Designing a minibinder for a Rothia PqqD family protein

The starting design is a helical minibinder of 92 residues that rests its second and third helices against a PqqD family protein from an unclassified Rothia. All structures and binding effects described here are computed estimates, which only experiments could confirm.

Target sequence: MLYSRHRASAFTLRSDVESTENFETDCLYIANLETSVISIIDGVGIAIWNLLEEPIEDIDLIAAVAQIFGETSEVVAEGTLTFLEHLQESGFVEIQ

Starting design: NEDEFFDELSKSIEEVSKIKNKKERKKGLFKLLDELVDRYFKFQKRTEKRLKELKKAGGESDEEIAKVEKYYEKAMARYVELLVELFELLKQ

Structure prediction before any mutation:
Amino acid sequence: MLYSRHRASAFTLRSDVESTENFETDCLYIANLETSVISIIDGVGIAIWNLLEEPIEDIDLIAAVAQIFGETSEVVAEGTLTFLEHLQESGFVEIQ
Amino acid sequence: NEDEFFDELSKSIEEVSKIKNKKERKKGLFKLLDELVDRYFKFQKRTEKRLKELKKAGGESDEEIAKVEKYYEKAMARYVELLVELFELLKQ
């Protein structure tokens, strides 16, 4: 399935704004301007959000997450898809 | 009171935005962003609990439910407006 960011999403990443090098404490603030939903994303979720900059197939997204974290696709697949489902339910991603 | 919070936050954003040192200014803006988001989640949780209690009480509460929902929608839109303002200021 092809996933993409919802067009009404606005976001900012703490590390882009603060000159912090501590990635482990980094967080992403996102908001859907149509639904007024705000969420905070950290950890692996930040990587997933960055990978959604352009539309991407779920299998390719899982492989990219696996590569970033030095795991197999089998290890990260369920967690990645569960997180995508949460983003879709909250209005931050779309399936095309 | 959400209106008082929004007024105070807007004033704080204006004051922090005038700080000339970029690192100090962005640190201040992010503190305000954290405050806004923390209050957003507390307000959301409190309102959802209130609505759940009113819906459990039955049909006599329909008028109060509508009033709470309307206030919630207006306040949530204001939260996002201020959040977006902070996002834009943080890009500078």

The site is a largely hydrophobic face of the target's strands, bordered by a helix carrying Arg14 and Val17. On binder helix 2, Lys26, Phe30, Leu33, Val37 and Phe41 cover a strip running from target Val17 past Tyr29 to Ile38 and Ile40, while binder Asp34 and Tyr40 supply polar contacts. Binder helix 3 adds packing through Val80, Leu83, Phe87 and Leu90. Each step alters the best design so far, called the parent, and is compared with it.

1. Q: Binder Leu83, in helix 3, rests against target Ile38. What does shortening it with L83A do? A: The variant ranks far better and becomes the parent. Ala83 only grazes Ile38, but binder Phe30, Tyr40 and Val84 gain contacts with target Thr12, Val37 and Ala10, respectively. The smaller side chain probably lets both helices settle closer.

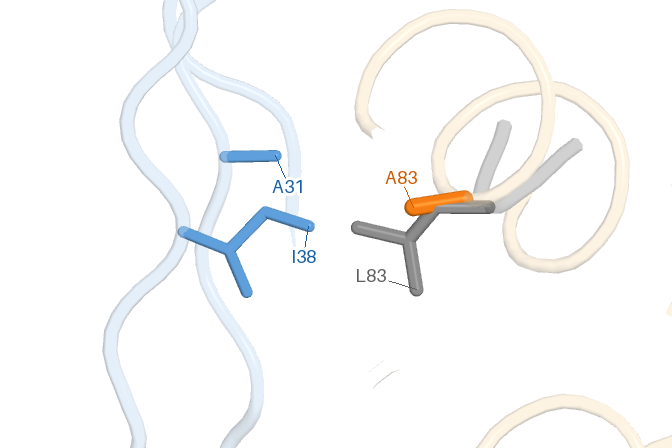
L83A near target Ala31 and Ile38, with the old side chain gray, the new one orange and target residues blue. Dashes in these pictures mark polar contacts in a single prediction; the text goes by what most predictions agree on, which may be fewer bonds.

2. Q: Binder Lys26 in helix 2 touches target Val17, and binder Phe87 in helix 3 sits among target Ala10, Phe11, Thr12, Tyr29, Ile30 and Ala31. How do K26G and F87P fare together? A: Predicted affinity is much lower. Gly26 hardly reaches Val17, Pro87 keeps only Thr12, and despite some new packing elsewhere, binder Asp34 loses its salt bridge to target Arg14. Glycine and proline both tend to destabilize helices, so either may contribute.

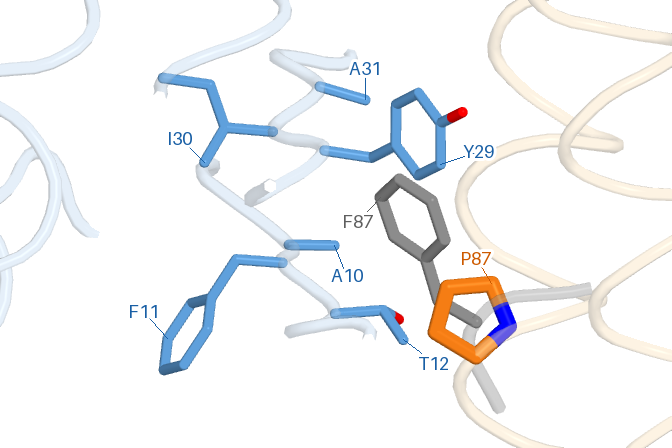
F87P with target Ala10, Phe11, Thr12, Tyr29, Ile30 and Ala31.

3. Q: Binder Glu73, in helix 3, has no lasting contact with the target. Does removing its charge with E73Q matter? A: The ranking is about the same. Gln73 also stays clear of the target, which likely explains the indifference.

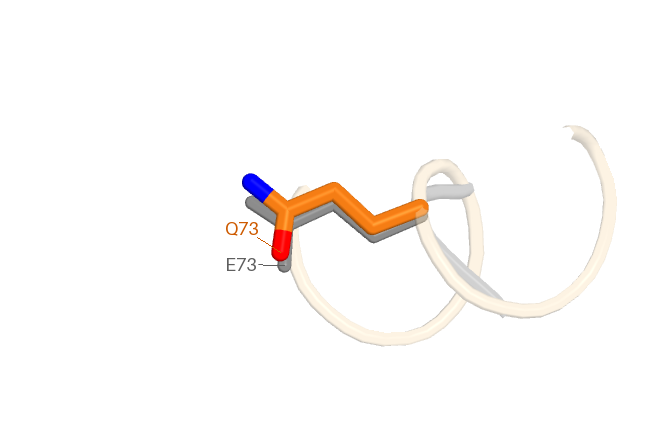
E73Q, with no target residue close enough to draw.

4. Q: Binder Phe87 occupies the patch formed by target Ala10 to Thr12 and Tyr29 to Ala31. What comes of a larger ring, F87W? A: It is computed to be strongly unfavorable. Trp87 touches the same residues, but binder Lys26, Phe30 and Val84 lose target Val17, Thr12 and Ala10, respectively. The bulkier ring may prop the binder away from the surface.

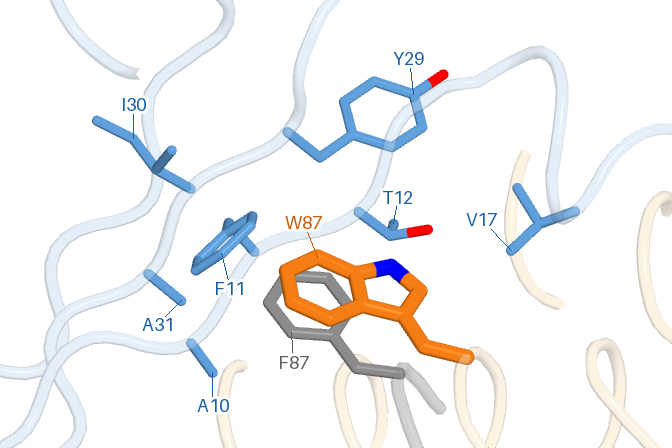
F87W with target Ala10 to Thr12, Val17 and Tyr29 to Ala31.

5. Q: Binder Phe30 in helix 2 contacts target Thr12, Arg14, Val17 and Tyr29, while binder Val84 in helix 3 meets target Ala10 and Leu33. What happens with F30M and V84N? A: The pair comes out ahead in the prediction and joins L83A in the parent. Met30 keeps Arg14 and Val17, and Asn84 keeps Leu33. Binder Tyr40 and Phe87 also let go of target Val37 and Ile30, respectively. These thinner contacts do not explain the gain, and neither substitution can be credited alone.

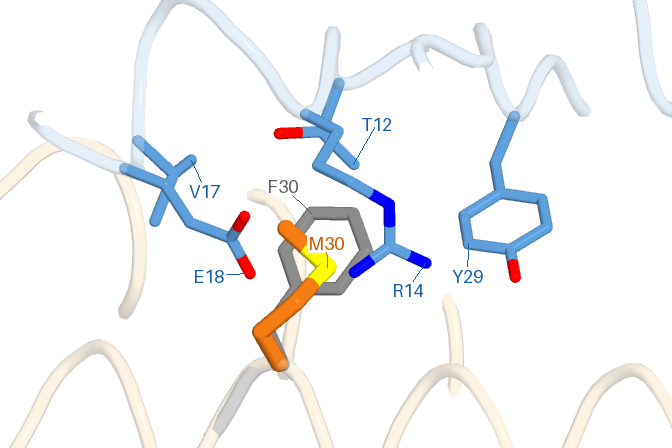
F30M with target Thr12, Arg14, Val17, Glu18 and Tyr29.

6. Q: Binder Phe41 in helix 2 leans on target Ile40, and binder Phe87 on target Ala10 to Thr12, Tyr29 and Ala31. What follows from F41S with F87L? A: The variant ranks far worse. Ser41 makes no stable contact, Leu87 misses Tyr29 and Ala31, and binder Val37 loses target Ile38, although binder Val80 and Ala83 gain some packing. Losing aromatic surface at either position, or both, is a plausible cause.

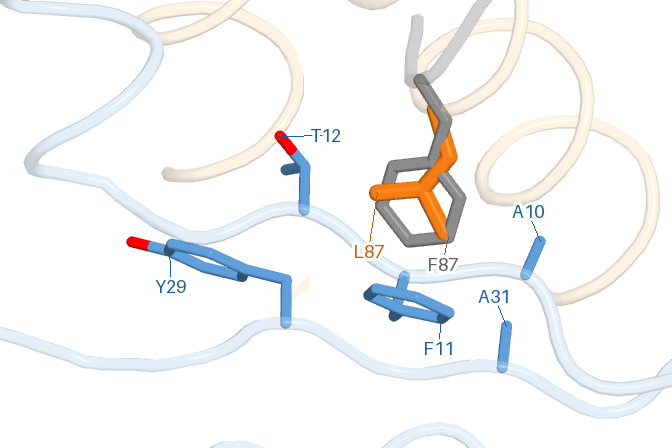
F87L with target Ala10, Phe11, Thr12, Tyr29 and Ala31.

7. Q: In helix 2, binder Asp34 forms a salt bridge with target Arg14 and a hydrogen bond to Tyr29, while binder Val37 nestles against target Tyr29, Ile38 and Ile40. How does D34F with V37Y compare? A: It falls far behind in the prediction, and no reliable binding arrangement emerges. Lost polar pairing and crowding by the new rings are both possible reasons.

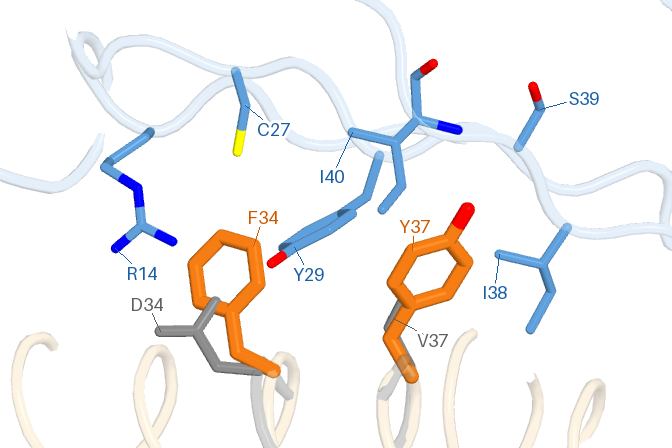
D34F and V37Y laid onto the parent's pose, with target Arg14, Cys27, Tyr29 and Ile38 to Ile40.

8. Q: Binder Leu90, near the end of helix 3, touches target Thr12 and Val17. What does its isomer do in L90I? A: Predicted affinity is lower. Ile90 only brushes those residues, perhaps because branching nearer the backbone puts less bulk where the target lies.

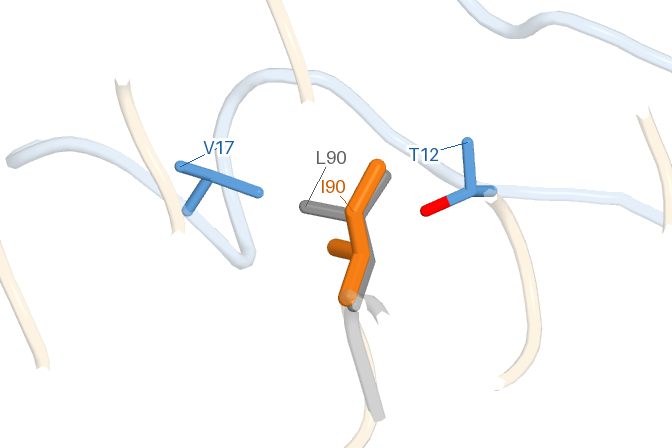
L90I with target Thr12 and Val17.

9. Q: Binder Ser10, in helix 1, makes no regular target contact. What is the effect of S10A? A: The prediction is essentially unchanged. Alanine generally suits helices, but it too lies off the interface here.

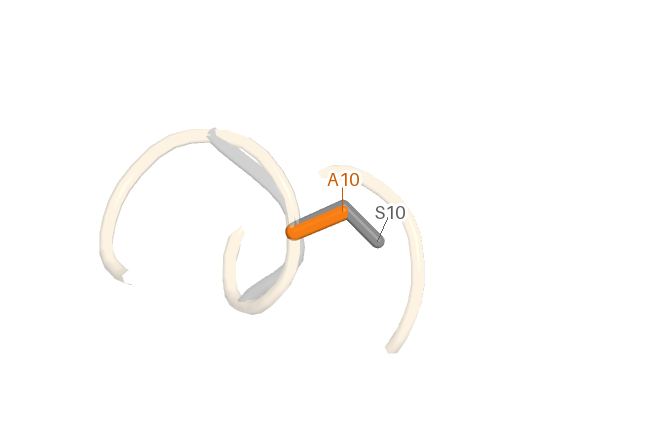
S10A, with no target residue near enough to show.

10. Q: Binder Val37 sits against target Tyr29, Ile38 and Ile40. How does the longer, charged side chain of V37K fare? A: It ranks far worse, and the binder cannot be placed with confidence. This hydrophobic patch probably accommodates neither the charge nor the length of lysine.

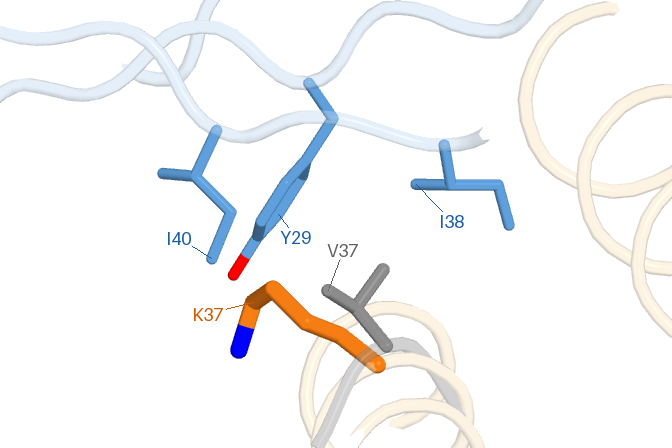
V37K laid onto the parent's pose, with target Tyr29, Ile38 and Ile40.

11. Q: Binder Lys23, in helix 2, just skims target Ser19. What does K23H change? A: The variant comes out about level in the prediction. His23 has no persistent contact, suggesting that the touch on this target loop contributes little.

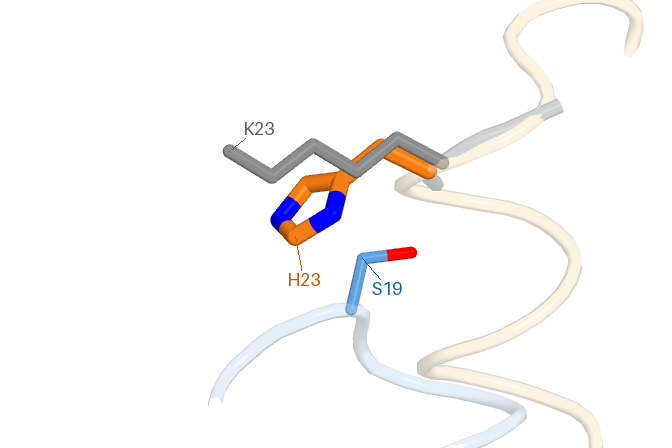
K23H with target Ser19.

12. Q: Binder Asp34 pairs with target Arg14 and hydrogen bonds to Tyr29. What if D34E lengthens the acid? A: Predicted affinity stays about the same. Glu34 keeps the salt bridge, trades the hydrogen bond for packing against Tyr29, and approaches the like charge of target Glu18. Binder Met30 loses Arg14. The preserved charge pair may be what makes these shifts tolerable.

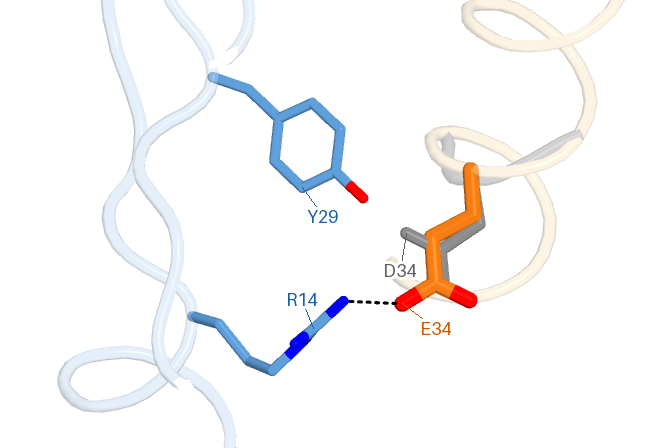
D34E with target Arg14 and Tyr29.

13. Q: Binder Phe87 contacts target Ala10 to Thr12, Tyr29 and Ala31. What does an added hydroxyl, F87Y, bring? A: It is computed to be unfavorable. Tyr87 keeps all those partners and adds target Ile30, so lost contact is not the explanation. Burying a polar group in a mostly nonpolar patch may be the cost.

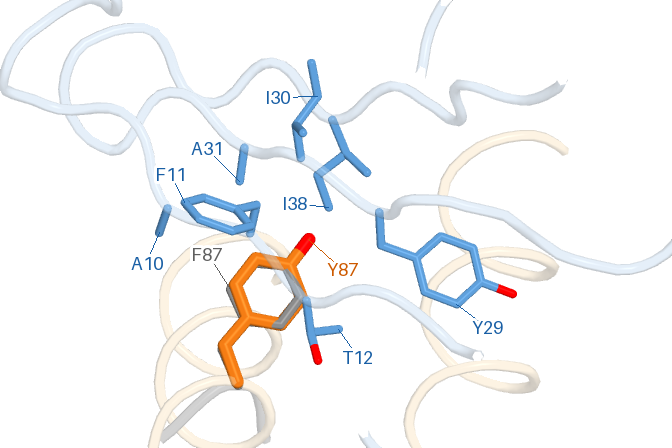
F87Y with target Ala10 to Thr12, Tyr29 to Ala31 and Ile38.

14. Q: Binder Lys23 lies at the edge of target Ser19. Does a hydrophobic replacement, K23I, make a difference? A: The two designs rank about equally. Ile23 finds no steady partner, which again suggests a peripheral position.

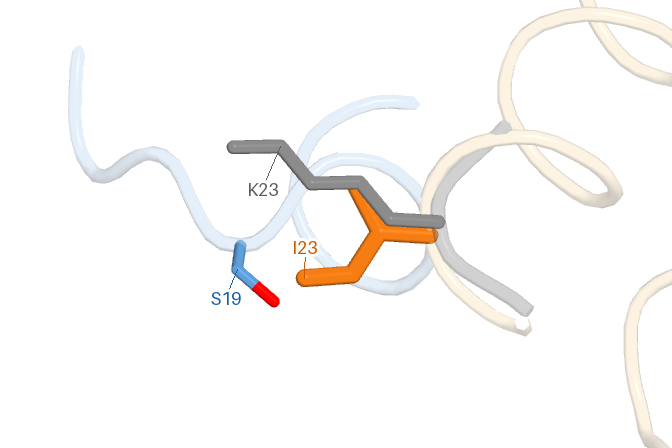
K23I with target Ser19.

15. Q: Binder Lys70, in helix 3, holds no sustained contact with the target. What does K70A do? A: It is computed to be roughly neutral. Ala70 does not engage the target either, so the lost charge seems unimportant to the interface.

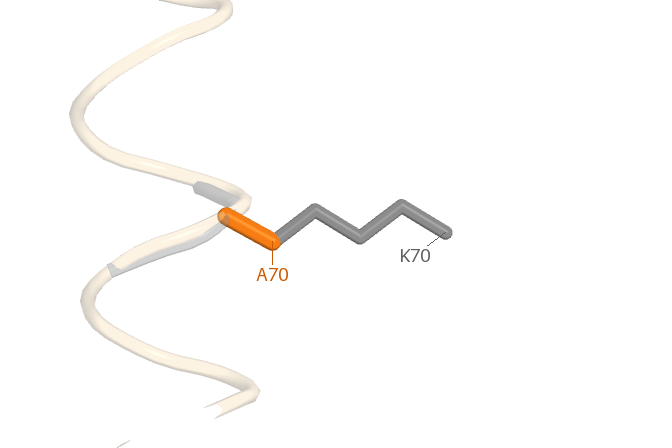
K70A, with no target residue within drawing range.

16. Q: Binder Met76, in helix 3, grazes target Ser36. How does M76I compare? A: It ranks about even with the parent. Ile76 sits more firmly against Ser36, but hydrophobic contact with a small polar residue may offer little.

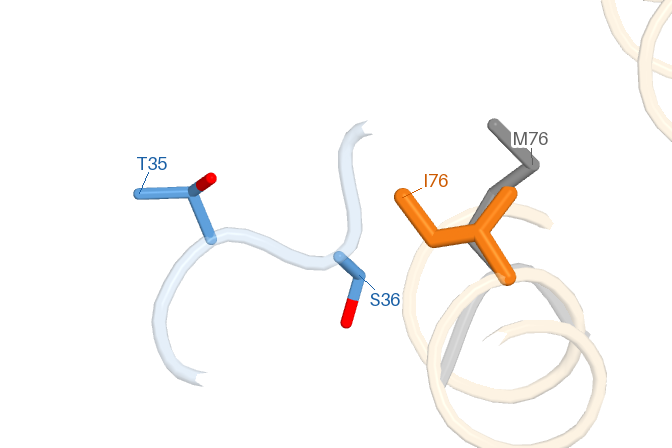
M76I with target Thr35 and Ser36.

17. Q: Binder Met30 touches target Arg14 and Val17. Binder Tyr40, also in helix 2, hydrogen bonds to the backbone of target Ser36 and Ile38 and rests on Ile38. What results from M30F with Y40F? A: Predicted affinity is far lower. Phe30 adds target Thr12, Cys27 and Tyr29, while Phe40 keeps its packing but cannot make the hydrogen bonds. The missing hydroxyl is a likely cause, though this step also reverses part of step 5, and the effects cannot be separated.

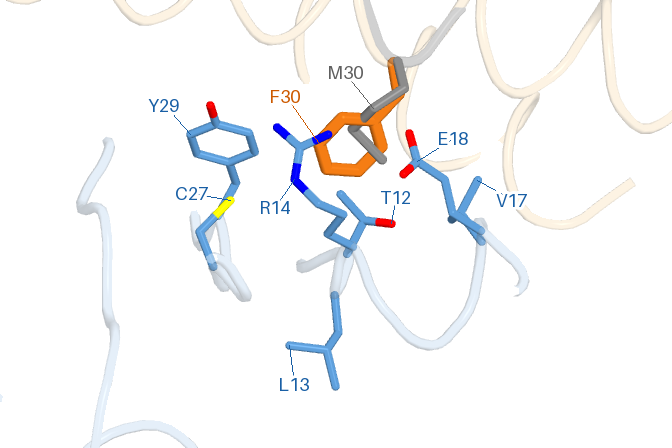
M30F with target Thr12 to Arg14, Val17, Glu18, Cys27 and Tyr29.

18. Q: Binder Asp34 engages target Arg14 and Tyr29, and binder Met76 lightly touches target Ser36. What happens when D34E is combined with M76L? A: The pair is computed to be strongly unfavorable, and the binder shifts on the target. Glu34 keeps its bridge to Arg14 but loses Tyr29 and lies near negatively charged target Glu18, while Leu76 scarcely reaches Ser36. Since D34E alone is neutral, M76L or the combination seems responsible.

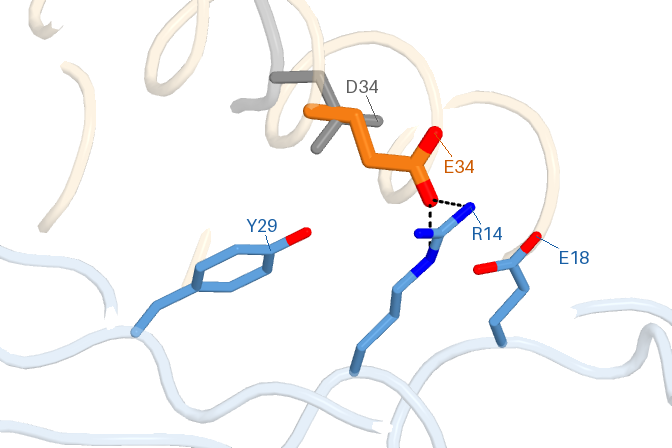
D34E with target Arg14, Glu18 and Tyr29.

19. Q: Binder Val37 covers target Tyr29, Ile38 and Ile40, and binder Tyr40 bonds to the target backbone at Ser36 and Ile38. What does trimming both, with V37A and Y40F, do? A: The variant comes out far behind in the prediction, with no dependable placement on the target. Reduced hydrophobic packing and the absent hydroxyl could each contribute.

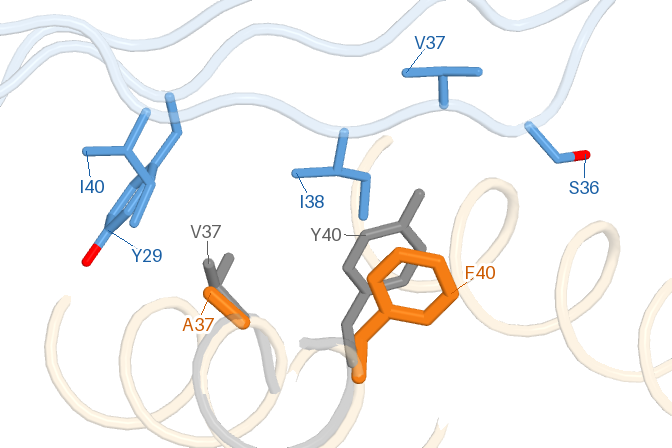
V37A and Y40F laid onto the parent's pose, with target Tyr29, Ser36, Val37, Ile38 and Ile40.

The best design overall is the one from step 5, carrying L83A, F30M and V84N. It ranks far better than the start, and its interface is predicted with confidence.

Final design: NEDEFFDELSKSIEEVSKIKNKKERKKGLMKLLDELVDRYFKFQKRTEKRLKELKKAGGESDEEIAKVEKYYEKAMARYVELANELFELLKQ

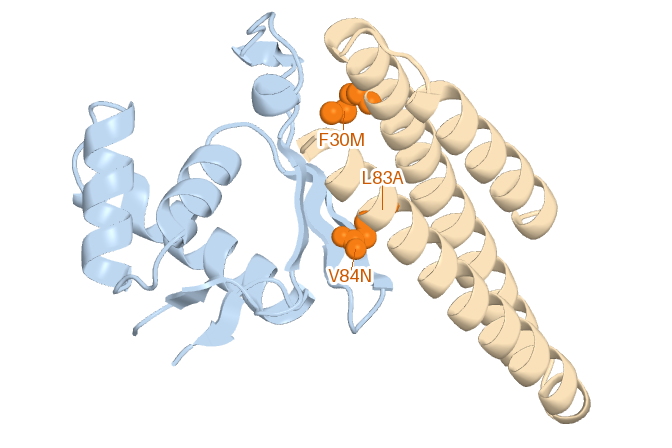
The final complex, with the target pale blue, the binder pale orange and side chains that differ from the start as orange spheres.

Against this target, the predictions favor closely fitted hydrophobic packing flanked by polar anchors. On binder helix 2, that means a compact, nonpolar Val37 against target Tyr29, Ile38 and Ile40. On one side of it, an acid at binder position 34 pairs with target Arg14, and on the other, binder Tyr40 bonds to the target backbone while Phe41 covers target Ile40. The case for keeping the acid, Tyr40 and Phe41 rests on their contacts and on paired substitutions.

On binder helix 3, the predictions prefer phenylalanine at 87, leucine at 90 and a small alanine at 83. Met30 and Asn84 are favored as a pair. Binder positions 10, 23, 70 and 73 tolerate the substitutions tried, and 76 accepts isoleucine. The predictions argue against lysine at 37, a larger or more polar ring at 87, and combinations that remove polar anchors or put glycine and proline into the contact helices. They reward fit more than added contact.